The target is a four-helix bundle protein: MSKLRTQNYNSNLKSNLRNRSYLFSLDIIKLISSLPNQRIYWTICDQLLRSATSIGANIIEAKASSSRKDFIKFYEIALKSGNETKYWLYLLRDSNLVTDEDVGKLIVEAEELVNMIASSLLTLKGKK

The starting antibody Fv, with heavy (H:) and light (L:) chains each numbered sequentially: VH: QVQLQESGPGLVKPSETLSLTCAVSGYSISSRSYWGWIRQPPGKGLEWIGSIFNGENTKYNPSLKSRVTISVDTSKNQFSLKLSSVTAADTAVYYCAGNTKRRRIFLNWGQGTLVTVSS VL: QSVLTQPPSVSAAPGQKVTISCSGSSSIFYRGYFSWYQQLPGTAPKLLIYDDNKRPSGIPDRFSGSKSGTSATLGITGLQTGDEADYYCGTSEFSKFGVFGGGTKLEIK

Modelled complex:
Amino acid sequence: MSKLRTQNYNSNLKSNLRNRSYLFSLDIIKLISSLPNQRIYWTICDQLLRSATSIGANIIEAKASSSRKDFIKFYEIALKSGNETKYWLYLLRDSNLVTDEDVGKLIVEAEELVNMIASSLLTLKGKK
Amino acid sequence: QVQLQESGPGLVKPSETLSLTCAVSGYSISSRSYWGWIRQPPGKGLEWIGSIFNGENTKYNPSLKSRVTISVDTSKNQFSLKLSSVTAADTAVYYCAGNTKRRRIFLNWGQGTLVTVSS
Amino acid sequence: QSVLTQPPSVSAAPGQKVTISCSGSSSIFYRGYFSWYQQLPGTAPKLLIYDDNKRPSGIPDRFSGSKSGTSATLGITGLQTGDEADYYCGTSEFSKFGVFGGGTKLEIK
Repeated sequence: MSKLRTQNYNSNLKSNLRNRSYLFSLDIIKLISSLPNQRIYWTICDQLLRSATSIGANIIEAKASSSRKDFIKFYEIALKSGNETKYWLYLLRDSNLVTDEDVGKLIVEAEELVNMIASSLLTLKGKK
Repeated sequence: QVQLQESGPGLVKPSETLSLTCAVSGYSISSRSYWGWIRQPPGKGLEWIGSIFNGENTKYNPSLKSRVTISVDTSKNQFSLKLSSVTAADTAVYYCAGNTKRRRIFLNWGQGTLVTVSS
Repeated sequence: QSVLTQPPSVSAAPGQKVTISCSGSSSIFYRGYFSWYQQLPGTAPKLLIYDDNKRPSGIPDRFSGSKSGTSATLGITGLQTGDEADYYCGTSEFSKFGVFGGGTKLEIK
């Protein structure tokens, strides 16, 4: 954990992305842990946790891949998961299950992560 | 216009449960809203006790969490505070406060009620 | 320890300007929105500022708020004797030690 924090100020895009996606997963876990243990929350929170943690997991899997094609595949899964995560966060907010403060900064971070992944994918696919 | 009014006993014996009710007028608490309890010991600052959003999403001050329950009664348009196992340290003016938005802010406040914990 | 820290008191003359600070840990400031409350003697608190810098309806623009780094600031211009009160900052981010700062007494001299 402390190594991830020190990498932020030495950043390149991929290092910053890995660190931020991991911290984002921790923030999502904190959010879900703060919500009522009630049926109305269960299904949405389960889906949110799965999609949010998948972002960072696929960034890590991409680093371990043996081909450019597999690297791109894992980033595409991360991008899909990021967009899905935004959907669940908006659903929690707009259904009045949480306050704006509960999710507002998480929505902004999810958008930034998606933008970083999408930019990386454009570069990876456009390079010859 | 939203108005809040605290009610309940002004005197509570040590080890018993402090129980207060906040009546809400001018807005249905079955609708989207954020309500909370704040206390102020004599001569001291404000202390947030806990809040409830939209009747179900509760959050409590970690230092009090084991002793606090906040609930709503939609049929009476009221919300309540129960604080168990009280001591003299729980003597304070108790305020209810909140707003009718999806926000964690205290726009509307009751006038406050003093609760003394004394044997 | 990560709590919201306010000066215990500030003073200024009528018509002058004053600022009241509220500082805390970077985690509270990164994740929290800040509010300011005025408590006149013997009364309930009143919301002056929310979302760091926004005023509710009915609050005059001589009250302002800002947030920078690990500090939030309430500014009051055109001070009036009726501004003599306790002022509390509050955060939307719940911490171990609560939502509110310790309060600042404003004296008008």

All structures and binding effects here come from computation rather than measurement.

Problem: Could H:R102G give the binder a tighter hold on the target?

Solution: No, the predicted hold is far looser. In CDR-H3, H:R102 forms salt bridges with target D94 and D100 and hydrogen bonds with N96 and the R93 backbone. Glycine has no side chain and only grazes the target. H:R32 picks up D100 and a hydrogen bond to N96, apparently too little compensation.

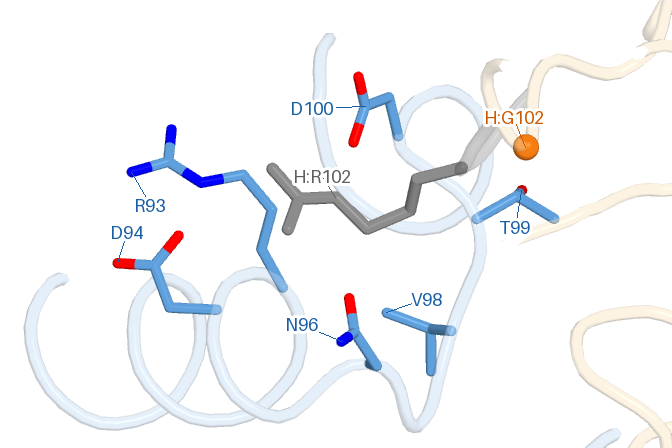
H:R102G, with the old side chain gray, the new residue orange and target residues including R93, D94 and D100 blue. Throughout, dashed lines are the polar contacts of just the one model drawn; a bond that most other predictions lack is treated as absent in the text.

Problem: Could H:R102S/H:R104F/L:R31G cost the binder some of its grip?

Solution: Yes, the modelled grip loosens greatly. These CDR-H3 and CDR-L1 arginines pair with target acids: H:R102 with D94 and D100, H:R104 with D102, and L:R31 with D27. Losing those pairs may be the cause, but the variant cannot be placed reliably and no single mutation can be blamed.

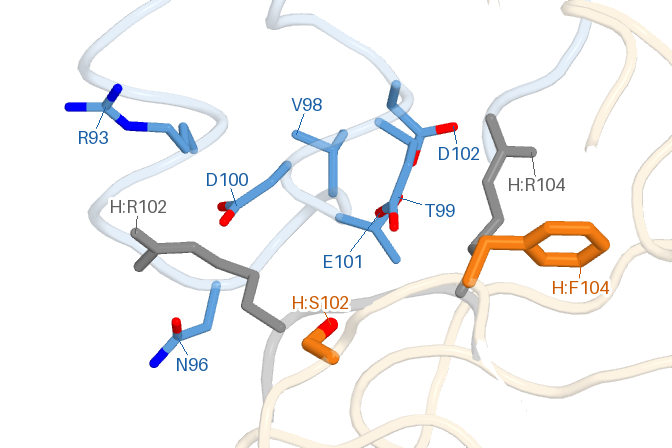
H:R102S/H:R104F overlaid on the reference pose, near target R93, D100 and D102.

Problem: Can you tell me, please, whether binding gets worse or better with H:R102H?

Solution: Far worse, the prediction says. No dependable binding pose emerges. Histidine is shorter than arginine and mostly neutral, so it probably cannot bridge target D94 and D100.

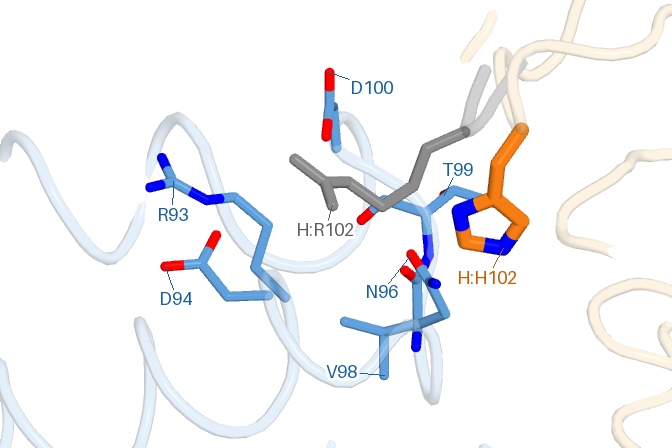
H:R102H overlaid on the reference pose, near target D94, N96 and D100.

Problem: I would appreciate knowing whether L:F97G tends to improve or spoil binding.

Solution: It tends to improve predicted binding, and this variant becomes the reference, the best design so far on which later steps build. Neither residue at this CDR-L3 position steadily touches the target. Elsewhere, L:F94 settles against target D27, H:K59 meets S34 and L:Y33 hydrogen-bonds to the K105 backbone, while H:Y34 leaves T99. Removing the bulky ring may let neighboring loops adjust.

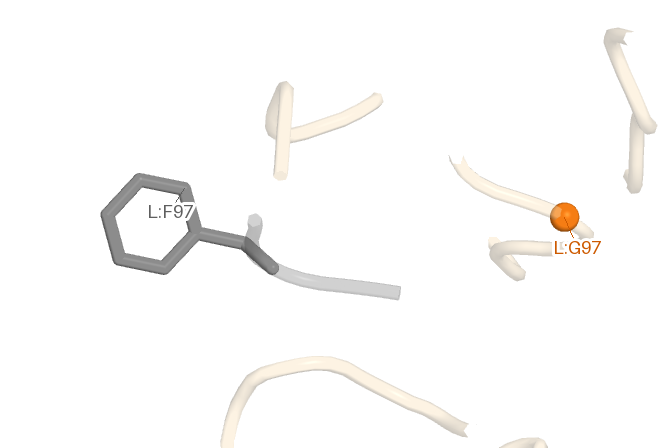
L:F97G, with the earlier binder overlaid on the new pose and no target residue close enough to draw.

Problem: Does H:E56V leave binding intact?

Solution: Yes, and computed binding improves, so the reference takes this mutation. The CDR-H2 glutamate only skims target P36, Q38 and Y41, whereas valine rests against Q38. A compact nonpolar group may fit this loop better than an unpaired charge. H:S31 and L:Y30 also gain hydrogen bonds to target N96 and D27, respectively, though some packing elsewhere is lost.

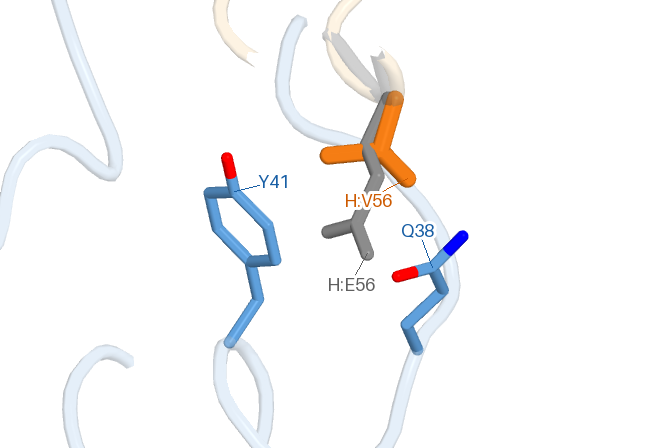
H:E56V beside target Q38 and Y41.

Problem: Could L:D51K tighten the binder's hold?

Solution: No, the predicted hold stays similar, and the reference is unchanged. The CDR-L2 aspartate lies near target E101, so reversing its charge might seem helpful. Lysine finds no steady partner, however, and other contacts trade off: L:S92 meets target E101, while L:F94 leaves K30 and L31.

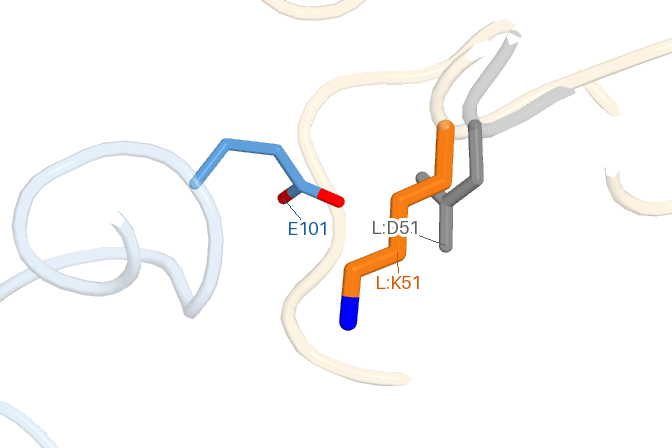
L:D51K near target E101.

Problem: Could L:S95Q cost the binder some grip?

Solution: Yes, the grip is expected to loosen. The CDR-L3 serine sits against target K30, which the longer glutamine hardly contacts. Hydrogen bonds from H:K59, H:R104 and L:Y30 to the target also disappear, suggesting that the binder sits less well overall.

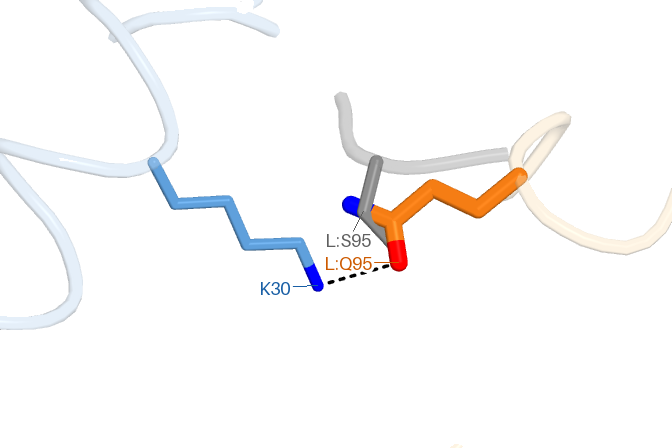
L:S95Q beside target K30.

Problem: Can you tell me whether binding gets worse or better with H:R102S alone?

Solution: Worse, according to the prediction. Serine keeps the backbone hydrogen bond with target D100 and adds hydrogen bonding there, but gives up the salt bridges and the reach to R93, D94 and N96. H:R32 pairs with target D100, yet short polar contacts seem a poor replacement for arginine's length and charge.

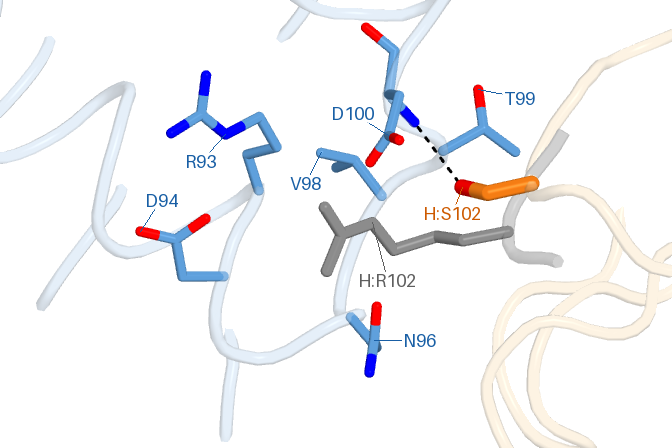
H:R102S among target R93, D94, N96 and D100.

Problem: Please let me know whether H:V56L/H:R104Y/L:S95Y tends to improve or spoil binding.

Solution: It tends to spoil modelled binding badly. H:L56 loses valine's close fit against target Q38, H:Y104 turns the D102 salt bridge into a hydrogen bond, and L:Y95 still leans on K30. H:S31 also loses its hydrogen bond to target N96. The new shapes may fit poorly, but this step cannot separate their effects.

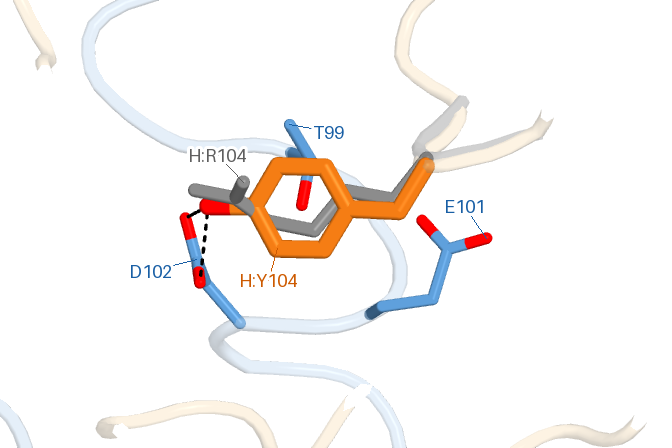
H:R104Y beside target T99, E101 and D102.

Problem: Does H:F53L leave binding intact?

Solution: No, it severely impairs predicted binding. This CDR-H2 phenylalanine lies across the target loop from N96 to T99, and the leucine variant has no trustworthy pose. Since leucine is also hydrophobic, the broad, flat ring is probably what matters.

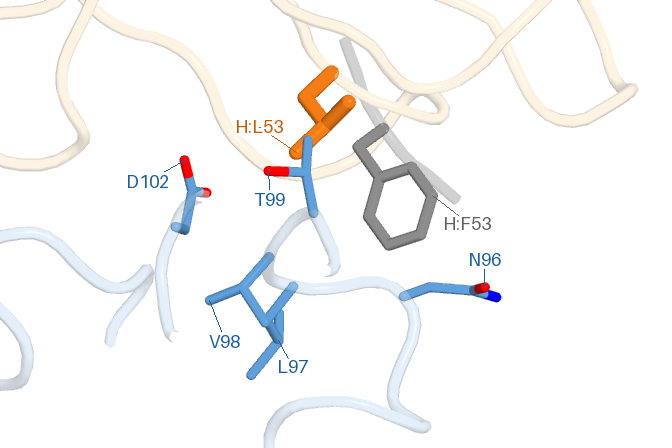
H:F53L beside target N96, L97, V98 and T99.

Problem: Could H:G55S/H:R104S/L:S92K give the binder a tighter hold?

Solution: Yes, the computed hold is tighter, and all three mutations enter the reference. H:S104 keeps the hydrogen bonds to target T99 and E101. It gives up the salt bridge with D102, which H:K59 now supplies, and H:Y34 returns to T99. Neither H:S55 in CDR-H2 nor L:K92 in CDR-L3 makes lasting target contact. The smaller residue at H:104 may make room for its neighbors, but no mutation can be credited alone.

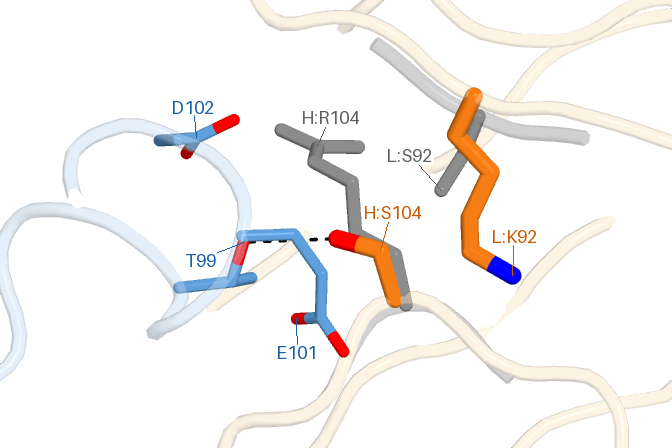
H:R104S/L:S92K with target T99, E101 and D102.

Problem: Could H:R102G/H:S104R/L:Y30R cost the binder some of its grip?

Solution: Yes, the predicted grip loosens sharply. H:R104 forms a salt bridge with target D102 as H:K59 loses its own, and L:R30 in CDR-L1 pairs with D27, which tyrosine only brushes. H:G102 retains just its backbone hydrogen bond with target D100. Given the earlier single mutations, losing H:R102 is the likeliest cause.

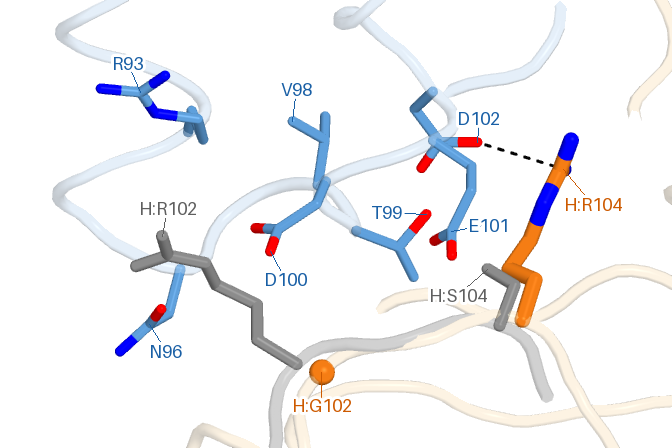
H:R102G/H:S104R near target R93, D100 and D102.

Problem: Can you tell me, please, whether H:S30N makes binding worse or better?

Solution: Most likely neither, as modelled, so the reference stays. Neither residue at this CDR-H1 position engages the target steadily, and packing against target T99 merely passes from H:R102 to H:S104.

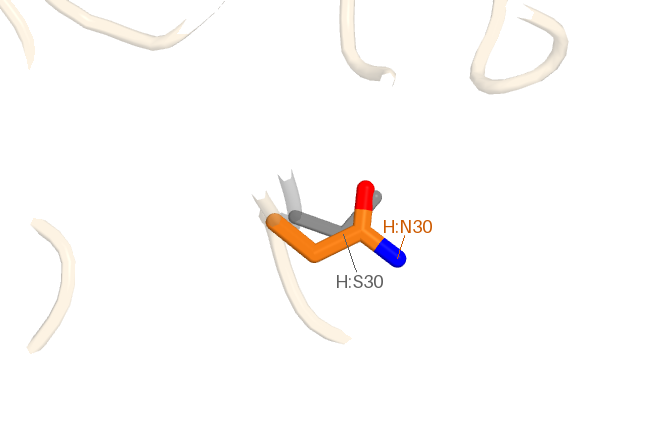
H:S30N, with no target residue near enough to show.

Problem: I would appreciate knowing whether H:S30N/H:S104R/L:F34V tends to improve or spoil binding.

Solution: It tends to spoil predicted binding. H:R104 again takes target D102 from H:K59, while H:Y34 leaves T99 and L:Y33 loses its hydrogen bond to the K105 backbone. Positions H:30 and L:34, the latter in CDR-L1, have no steady target contact before or after. H:S30N is neutral alone, so suspicion falls on either or both of the others.

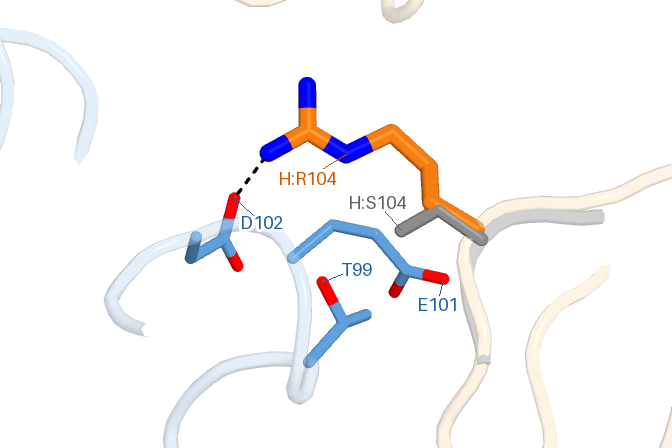
H:S104R beside target T99, E101 and D102.

The best design carries H:G55S/H:E56V/H:R104S/L:S92K/L:F97G and is predicted to bind far better than the start: VH: QVQLQESGPGLVKPSETLSLTCAVSGYSISSRSYWGWIRQPPGKGLEWIGSIFNSVNTKYNPSLKSRVTISVDTSKNQFSLKLSSVTAADTAVYYCAGNTKRRSIFLNWGQGTLVTVSS VL: QSVLTQPPSVSAAPGQKVTISCSGSSSIFYRGYFSWYQQLPGTAPKLLIYDDNKRPSGIPDRFSGSKSGTSATLGITGLQTGDEADYYCGTKEFSKGGVFGGGTKLEIK

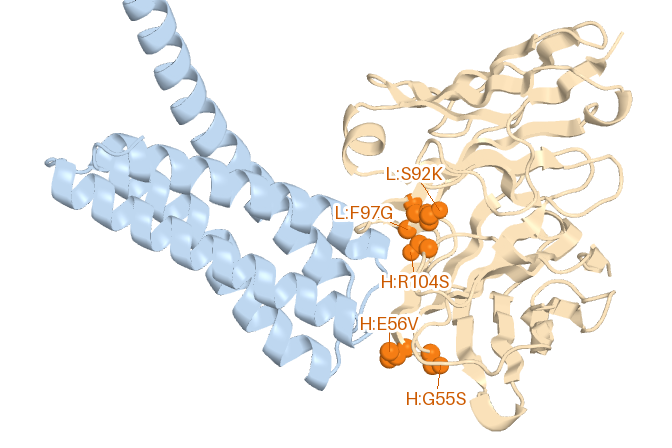
The final complex, with the target pale blue, the binder pale orange and side chains that differ from the start as orange spheres.

The predictions favor a binder centered on the target stretch from R93 to D102. They call for a long, positive arginine at H:102 to reach target D94 and D100, and an aromatic phenylalanine at H:53 to cover N96 through T99. In the best design, H:R103 and H:K59 pair with target E101 and D102, while L:R31, L:Y33 and L:F94 engage the neighboring helices, though none of these is tested alone.

Around that center, the predictions favor compact residues: valine at H:56 against target Q38, serine at L:95 against K30, and glycine at L:97, which seems to act indirectly. Serine at H:104 is favored in combination with H:S55 and L:K92. The changes to avoid, by these predictions, are shortening H:R102, removing the ring of H:F53 and enlarging L:S95. Added positive charge is no dependable gain, even beside the target's acids.